# Mutating a nanobody against an ArsR-type protein

The target, an HTH arsR-type domain-containing protein from Actinomycetes (possibly one domain of it): MLRTPTDETRLRILAWLKEPPAAADGVTADAVAERFSLPRPVAVTHLRLLEATGMLRTSRSAGRVRYHRDDVRIAEVARMFEKGW

The starting nanobody: EVQLQESGGGLVQAGGSLRLSCAASGSISSDDDMGWYRQAPGKQREVVAVISDGGSASYVDSVKGRFTISRDNAKNTVYLQMNSLKPEDTAVYYCNVVNIVTITLGEWGKGTLVTVSS

This is the structural model for those sequences.
């Protein structure tokens, strides 16, 4: 089995975003920090890295940023790295 | 270890429709999405559509409203209904499993050729 290029915590965040209600509504940085017992700045760092790679997209609701999976982009990233780097 | 076989490709005139099938032999994990990809001559293989084990579908912009991905878990089969086909849809179409925990793909099948004439 090949090692993934993505941090284990970030992979766990992506997996959680598959589950309702997070899959439907997205998540805030506070929700991630609480869910994974992370300091909020650490949670923000993970989310920003996932957004920068295109695996998450953001929306604004009630003045809060919510992060959503971008499943098409995840499938494209998997293709891009299928042979390793 | 999943082996995949694509079928349903062919020659069709612009504006026409085709339905592709992707039969899987072996177990597909509940952590796996299924995706359709395509590769036009001289171009990179690109994602077209993705569907989760629960049936949630996503599409690239160029096919939204024209293509529909679906799955039949009882038959272990994924489909791509392609409507309003354009010459730029001409490609070899492949399906694959996308492991969303490891961000990896399974093994590619032979694909199925779709040719759209003007």

In the starting model, the nanobody lay against the target helix running through Ala75, Ala78 and Arg79. CDR3 and the framework covered this helix, while CDR1 and CDR2 faced a charged patch formed by the target's Lys18, Arg69 and Asp71.

All structures and binding outcomes here were computed, not measured. Residues are numbered sequentially along each chain, with no antibody numbering scheme. Mutations always refer to the binder, and each trial was compared with the working design, the best so far.

## CDR3 along the helix

Trial 1 combined D31E, S58D and L105W, and ranked far lower. Leu105 had rested against the target's Ala78, Arg79 and Glu82, while Asp31 and Ser58 only grazed the surface. The variant could not be placed reliably on the target, so its new contacts were unknown.

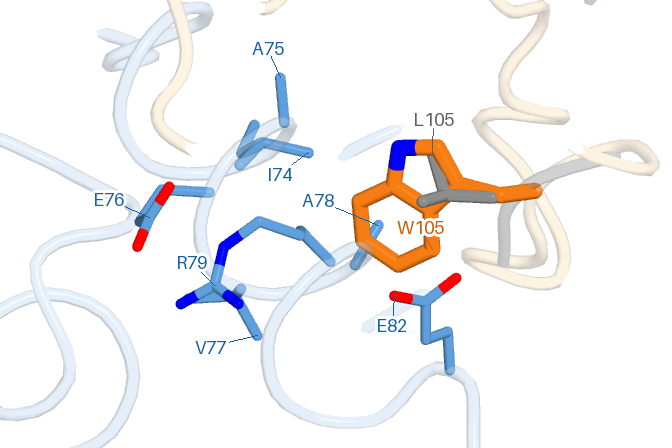
L105W overlaid on the earlier pose near Ala78, Arg79 and Glu82, with the old side chain gray, the new one orange and target residues blue. These views use one predicted model apiece and draw its polar contacts as dashes; the discussion ignores those that don't recur across predictions.

Trial 2, with D32Y, S58G and I103L, was predicted to bind worse. Ile103 had made the only substantial contacts of the three, with the target's Leu11, Val77 and Ala78. Leucine is just as greasy but branches differently. With no dependable model, its effect could not be separated from the others.

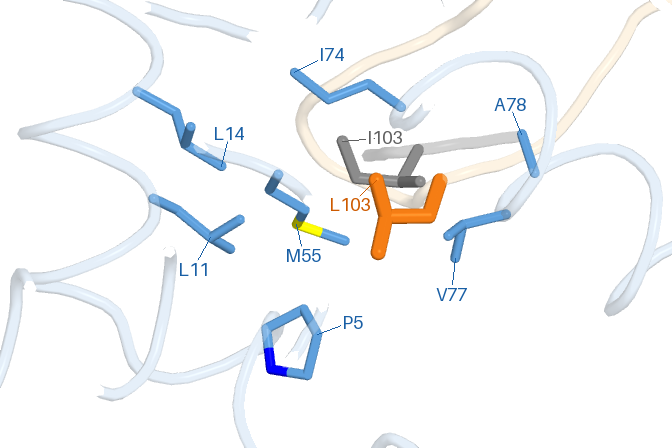
I103L beside target residues Leu11, Val77 and Ala78.

In trial 3, S58T, T102N and I103F ranked lower. Phenylalanine brought a rigid ring to the same hydrophobic position, whereas Thr102 had no lasting contact to lose. The binding arrangement was again uncertain.

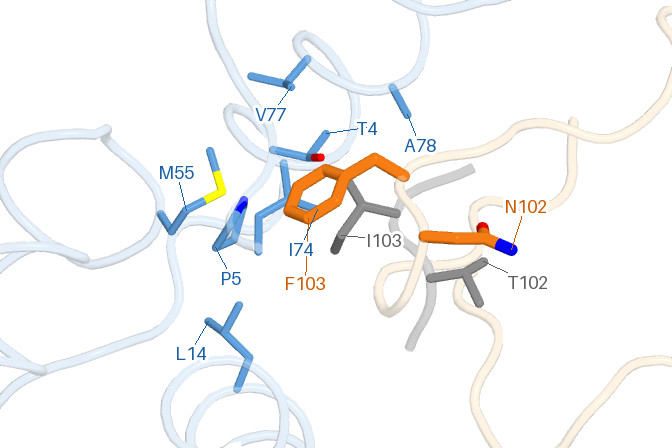
I103F and T102N near the target's Pro5, Met55 and Val77.

Trial 4 made D33E, S58L and L105Y, and was expected to be a much weaker binder. Asp33 had formed salt bridges with the target's Lys18 and Arg69 while sitting near the similarly charged Asp71. Glutamate kept that charge on a longer arm, and tyrosine enlarged position 105. No trustworthy complex emerged to show which mattered.

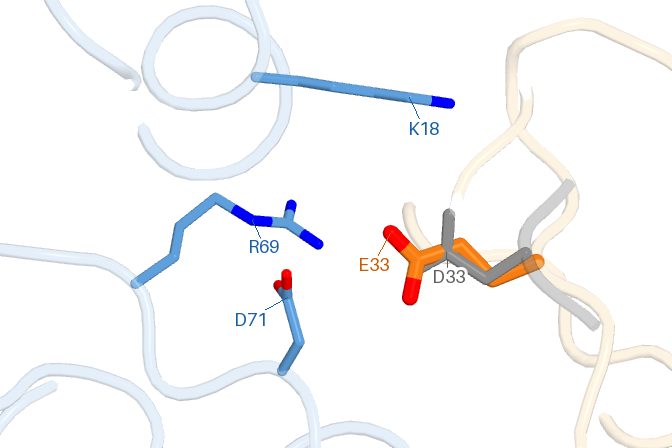
D33E overlaid on the earlier pose among the target's Lys18, Arg69 and Asp71.

Trial 5 tested L105W alone, which was predicted to weaken binding greatly. The model no longer settled on a position for the nanobody. Leucine's place against the target helix probably could not take a broad aromatic ring, which may also have hurt trials 1 and 4.

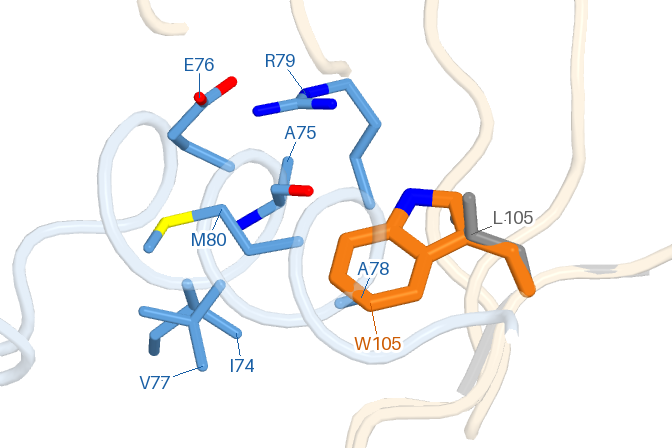
L105W overlaid on the earlier pose beside the target's Ala75, Ala78 and Arg79.

## Around Lys18, Arg69 and Asp71

Trial 6 introduced S58P, Y59H and T102A, and ranked lower. Ser58 and Tyr59 had only skimmed the target around Val72, so the old contacts explained little, and the new ones were unresolved. Proline might have strained the nanobody's own backbone.

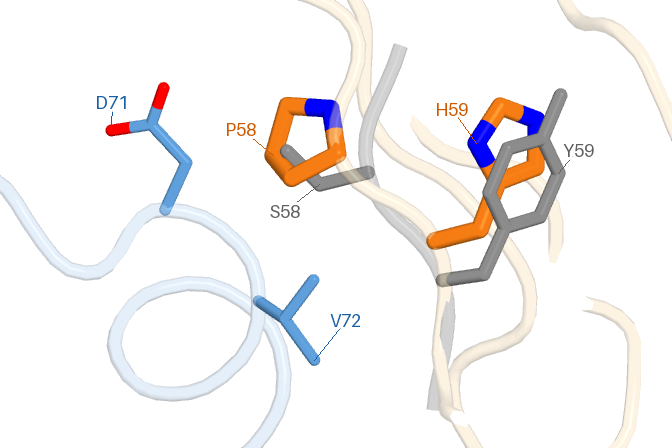
S58P and Y59H near the target's Asp71 and Val72.

With D33K, V98L and T104G, trial 7 was predicted to bind far more weakly. Lysine could complement the target's Asp71, but it would also face the positive Lys18 and Arg69. Val98 had touched the target's Ala75, and Thr104 had brushed Ala78. Without a credible model, charge repulsion remained just one possible cause.

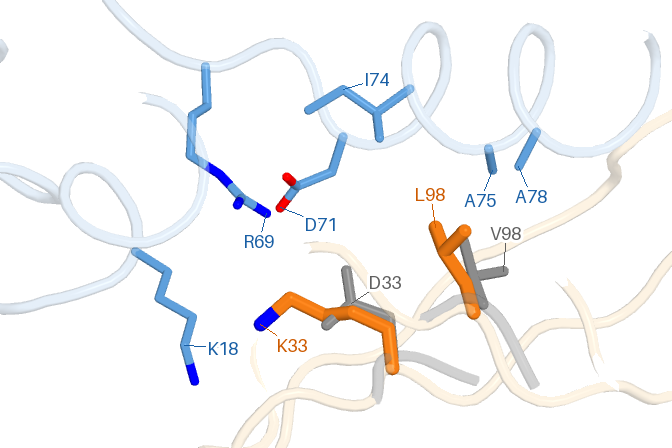
D33K and V98L with the target's Lys18, Arg69, Asp71 and Ala75.

Trial 8 made the single mutation D33I and was predicted to bind better. Isoleucine gave up the aspartate's salt bridges and lay against the target's Asp71. The binder's Asp31 gained a salt bridge to Lys18, while Asp53 lost its own. A neutral side chain plausibly suited this spot because either charge would have a repelling neighbor. D33I entered the working design.

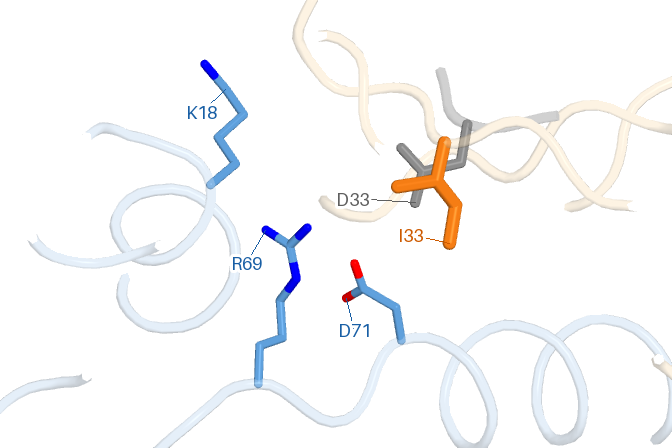
D33I among the target's Lys18, Arg69 and Asp71.

## The target's chain ends and the edge of CDR2

Trial 9 combined S52N, T102I and I103R, and ranked higher. In the working design, Ile103 had touched the target's Met55, Val77, Ala78 and Trp85. Arginine stayed against Met55 and Trp85 and hydrogen-bonded to the backbone of Trp85, including through its own main chain. Its long stem and polar tip seemed well suited to a greasy surface beside exposed backbone.

Asn52 and Ile102 made only light contact. Elsewhere, the salt bridge to Lys18 passed from the binder's Asp31 back to Asp53, and Tyr37 lost its hydrogen bond to the target's Ala75. All three mutations were kept, though none was tested alone.

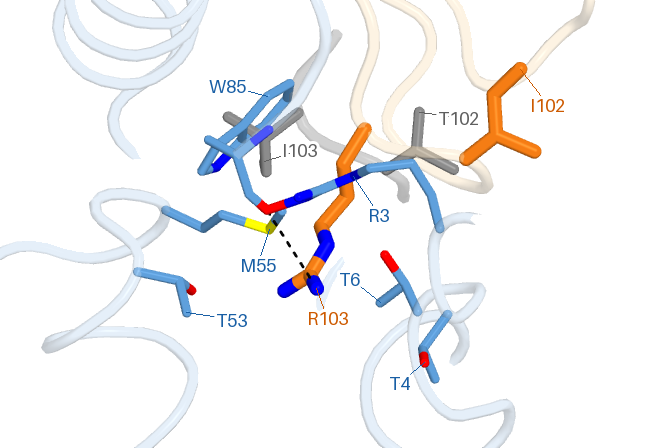
I103R and T102I near the target's Arg3, Met55 and Trp85, with the old binder overlaid on the new pose.

S58L alone, in trial 10, was predicted to bind much worse. Ser58 had scarcely reached the target's Val72, yet the leucine variant had no reliable placement. The old contact did not explain so large an effect, although there may have been little room for extra bulk.

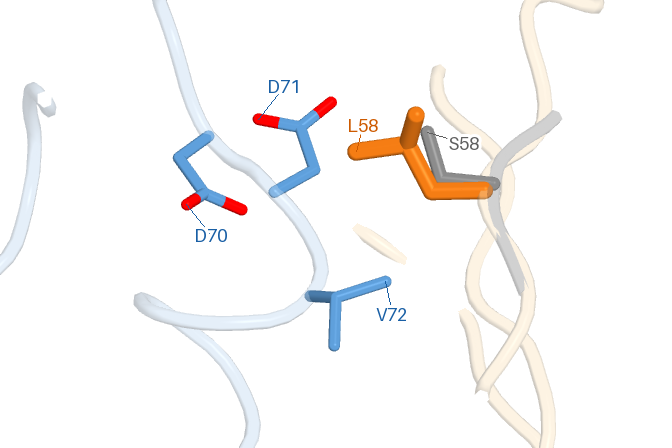
S58L overlaid on the earlier pose near the target's Asp71 and Val72.

Trial 11 brought S58A, Y59R and I100L, and was expected to be a stronger binder. Ala58 and Arg59 stayed marginal to the target's Val72. Leu100 kept the backbone hydrogen bond to Thr6 but traded contact with Leu11 for Ile74 and Trp85, perhaps a better fit to that hydrophobic surface. The binder's Ser30 gained a backbone hydrogen bond to Lys18, and Val101 lost one to Thr6. The three mutations went forward together, sharing the credit.

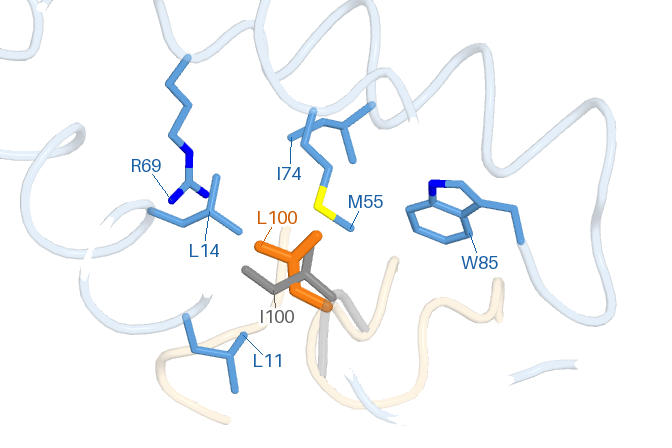
I100L among the target's Leu11, Ile74 and Trp85.

## The hydrophobic surface at Ile74 and Trp85

Trial 12, carrying V50I, N52Y and L100F, ranked far lower. Val50 had sat against the target's Asp71 and Val72, Asn52 against Lys18, and Leu100 against Ile74 and Trp85. Every replacement was larger, so crowding was plausible, but the model was too uncertain to locate it.

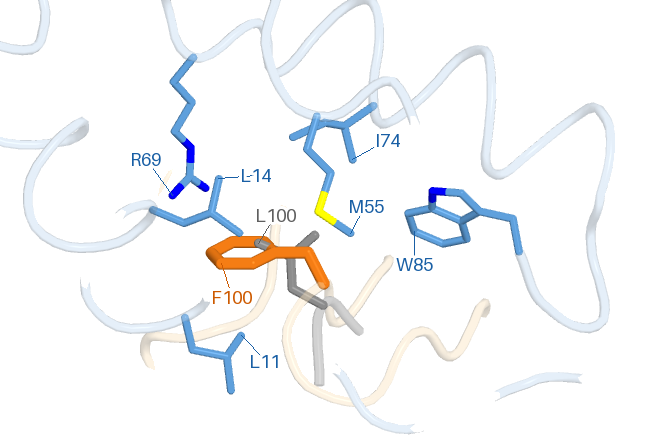
L100F overlaid on the earlier pose near the target's Ile74 and Trp85.

In trial 13, S30Y, V98S and L105E were predicted to weaken binding sharply. Ser30 had bonded to the target's Lys18 through backbone. Val98 had covered Ala78 and Trp85, and Leu105 had met Ala78 and Glu82, also pairing with the latter's backbone. No stable arrangement was found. Making both hydrophobic positions polar, with a new acid beside Glu82, may have been costly.

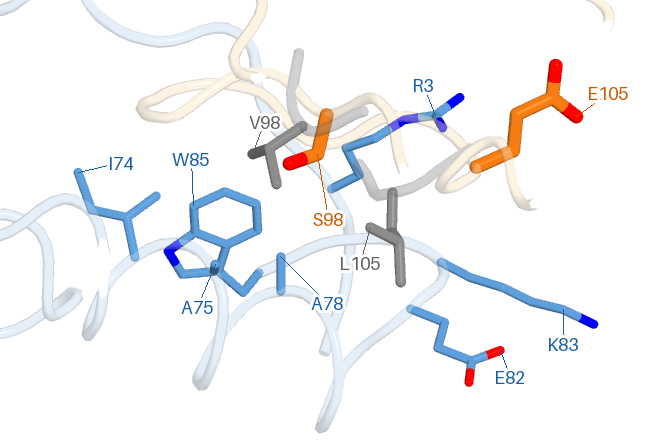
V98S and L105E overlaid on the earlier pose near the target's Ala78, Glu82 and Trp85.

Trial 14 changed only L100M and was predicted to bind far more weakly. Methionine touched the target's Leu14 and Ile74 but lost Trp85 and the backbone hydrogen bond to Thr6. The binder's Val101 also lost its backbone pairing with Thr6, and Thr104 left Arg3, although Asp31 regained a salt bridge to Lys18. Leucine's compact, branched shape apparently helped hold the whole loop in place.

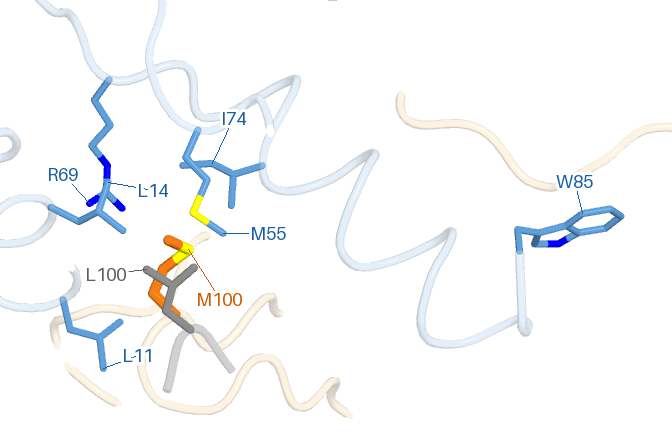
L100M among the target's Leu14, Ile74 and Trp85.

V98I, in trial 15, ranked about the same. The extra carbon reached the target's Ala75 while contact with Ala78 and Trp85 remained. The binder's Tyr37 recovered its hydrogen bond to the Ala75 backbone, but Ser30 lost its bond to Lys18. Gains and losses seemed to cancel, and the working design kept valine.

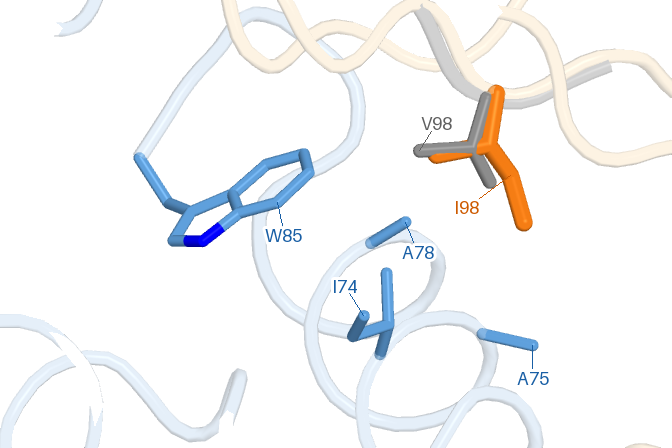
V98I beside the target's Ala75, Ala78 and Trp85.

Trial 16 joined D53E, V98Q and L100M, and was expected to be a far weaker binder. It lengthened the acid paired with the target's Lys18 and put a polar amide where valine had met Ala78 and Trp85. The new contacts could not be established, but L100M had already ranked far lower alone and may have been enough.

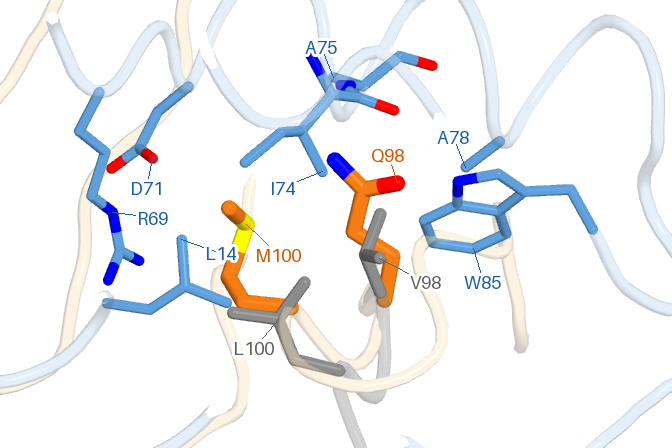
L100M and V98Q overlaid on the earlier pose near the target's Ile74, Ala78 and Trp85.

## CDR3 beside Arg3 and Trp85

Trial 17 made D32P, V98I and T104D, and was predicted to bind more tightly. Thr104 had simply touched the target's Arg3, whereas aspartate formed a salt bridge with it and also reached Lys83. Ile98 added Ile74 and Ala75 to valine's contacts. Pro32, like the aspartate before it, stayed off the target, but neighboring Asp31 gained salt bridges to Lys18 and Arg69 as Ser30 lost its hydrogen bond.

Since V98I alone had changed little, the gain probably involved the new charge pair, a proline-stiffened CDR1, or both. All three mutations joined the working design.

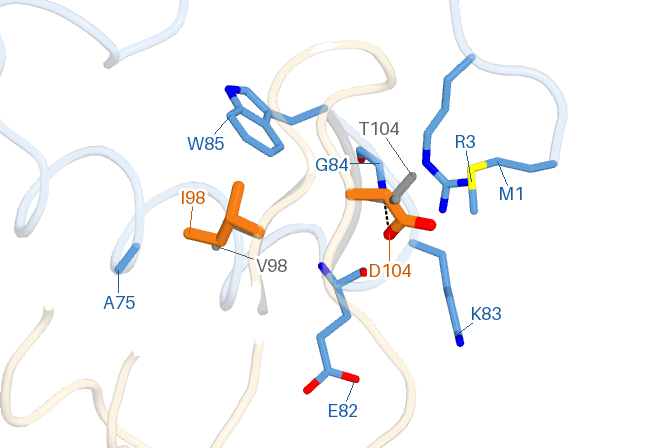
V98I and T104D with the target's Arg3, Ala75, Lys83 and Trp85.

Trial 18, with V50I, S56W and D104H, ranked far lower. Histidine removed the negative charge facing the target's Arg3 and Lys83. The other mutations added bulk near Val72 and Lys18. Losing the salt bridge was a reasonable suspect, though no dependable model supported it.

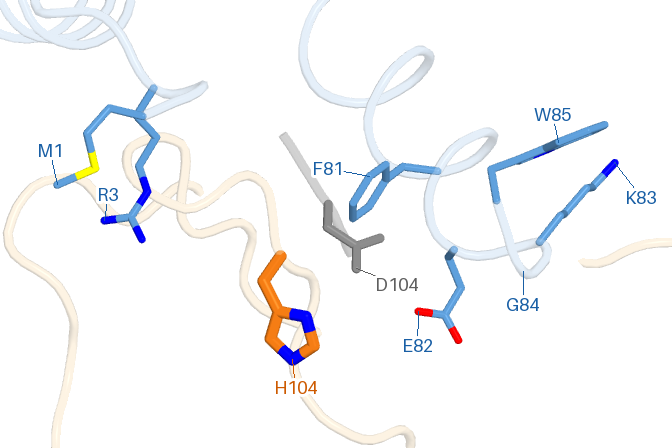
D104H near the target's Arg3 and Lys83.

Trial 19 combined D31I, S56R and R103Y, and was predicted to bind much worse. It removed the acid bridging the target's Lys18 and Arg69, added a positive charge near Lys18, and replaced the arginine bonded to the Trp85 backbone. Any of these could have contributed, and the variant's placement was unresolved.

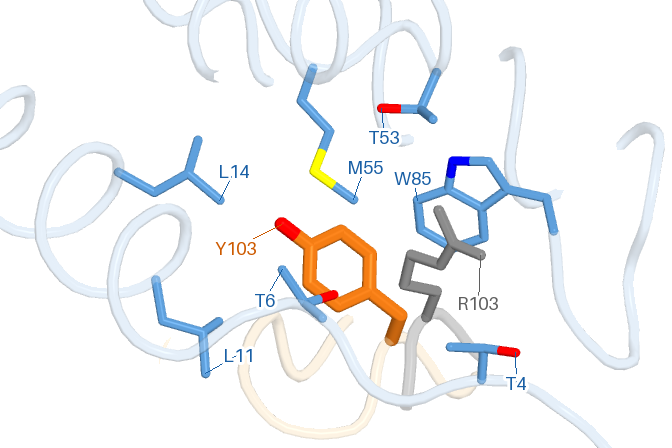
R103Y overlaid on the earlier pose near the target's Met55 and Trp85.

## What this target wants from a binder

The best design came from trial 17. It ranked far higher than the start, with a confidently modelled interface, and carried D32P, D33I, S52N, S58A, Y59R, V98I, I100L, T102I, I103R and T104D.

Its sequence: EVQLQESGGGLVQAGGSLRLSCAASGSISSDPIMGWYRQAPGKQREVVAVINDGGSAARVDSVKGRFTISRDNAKNTVYLQMNSLKPEDTAVYYCNVINLVIRDLGEWGKGTLVTVSS

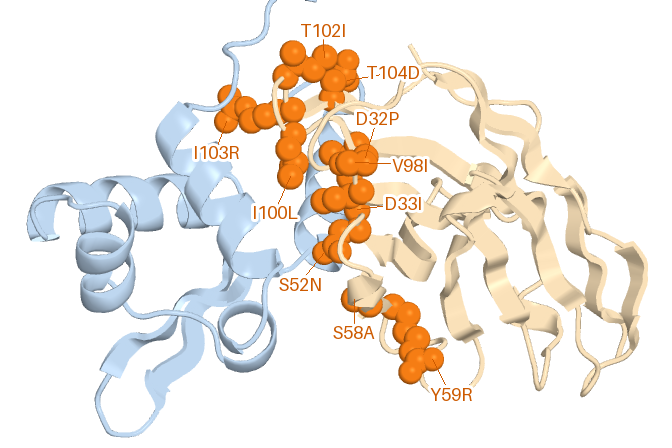
The final complex, with the target pale blue, the binder pale orange and side chains that differ from the start as orange spheres.

The predictions favor a branched, aliphatic core in CDR3: valine or isoleucine at 98 over the target's Ala78 and Trp85, leucine at 100 by Met55, and leucine at 105 against Ala78 and Glu82. The backbone of positions 100 and 101 holds the target's Thr6, while the framework's Tyr37, Arg45, Val47 and Trp108 cover the helix and Glu82.

Around that core, they favor neutral isoleucine at 33 beside the target's Asp71, with aspartates at 31 and 53 serving the basic patch around Lys18. Arginine at 103 for the Trp85 backbone and aspartate at 104 for Arg3 also look suitable, though both arrived with other mutations.

The clearest things to avoid, each predicted to weaken binding greatly by itself, are tryptophan at 105, methionine at 100 and leucine at 58, where small serine or alanine was accepted. Polar residues at 98 and added aromatic rings also fared poorly, but that evidence mostly came from combinations.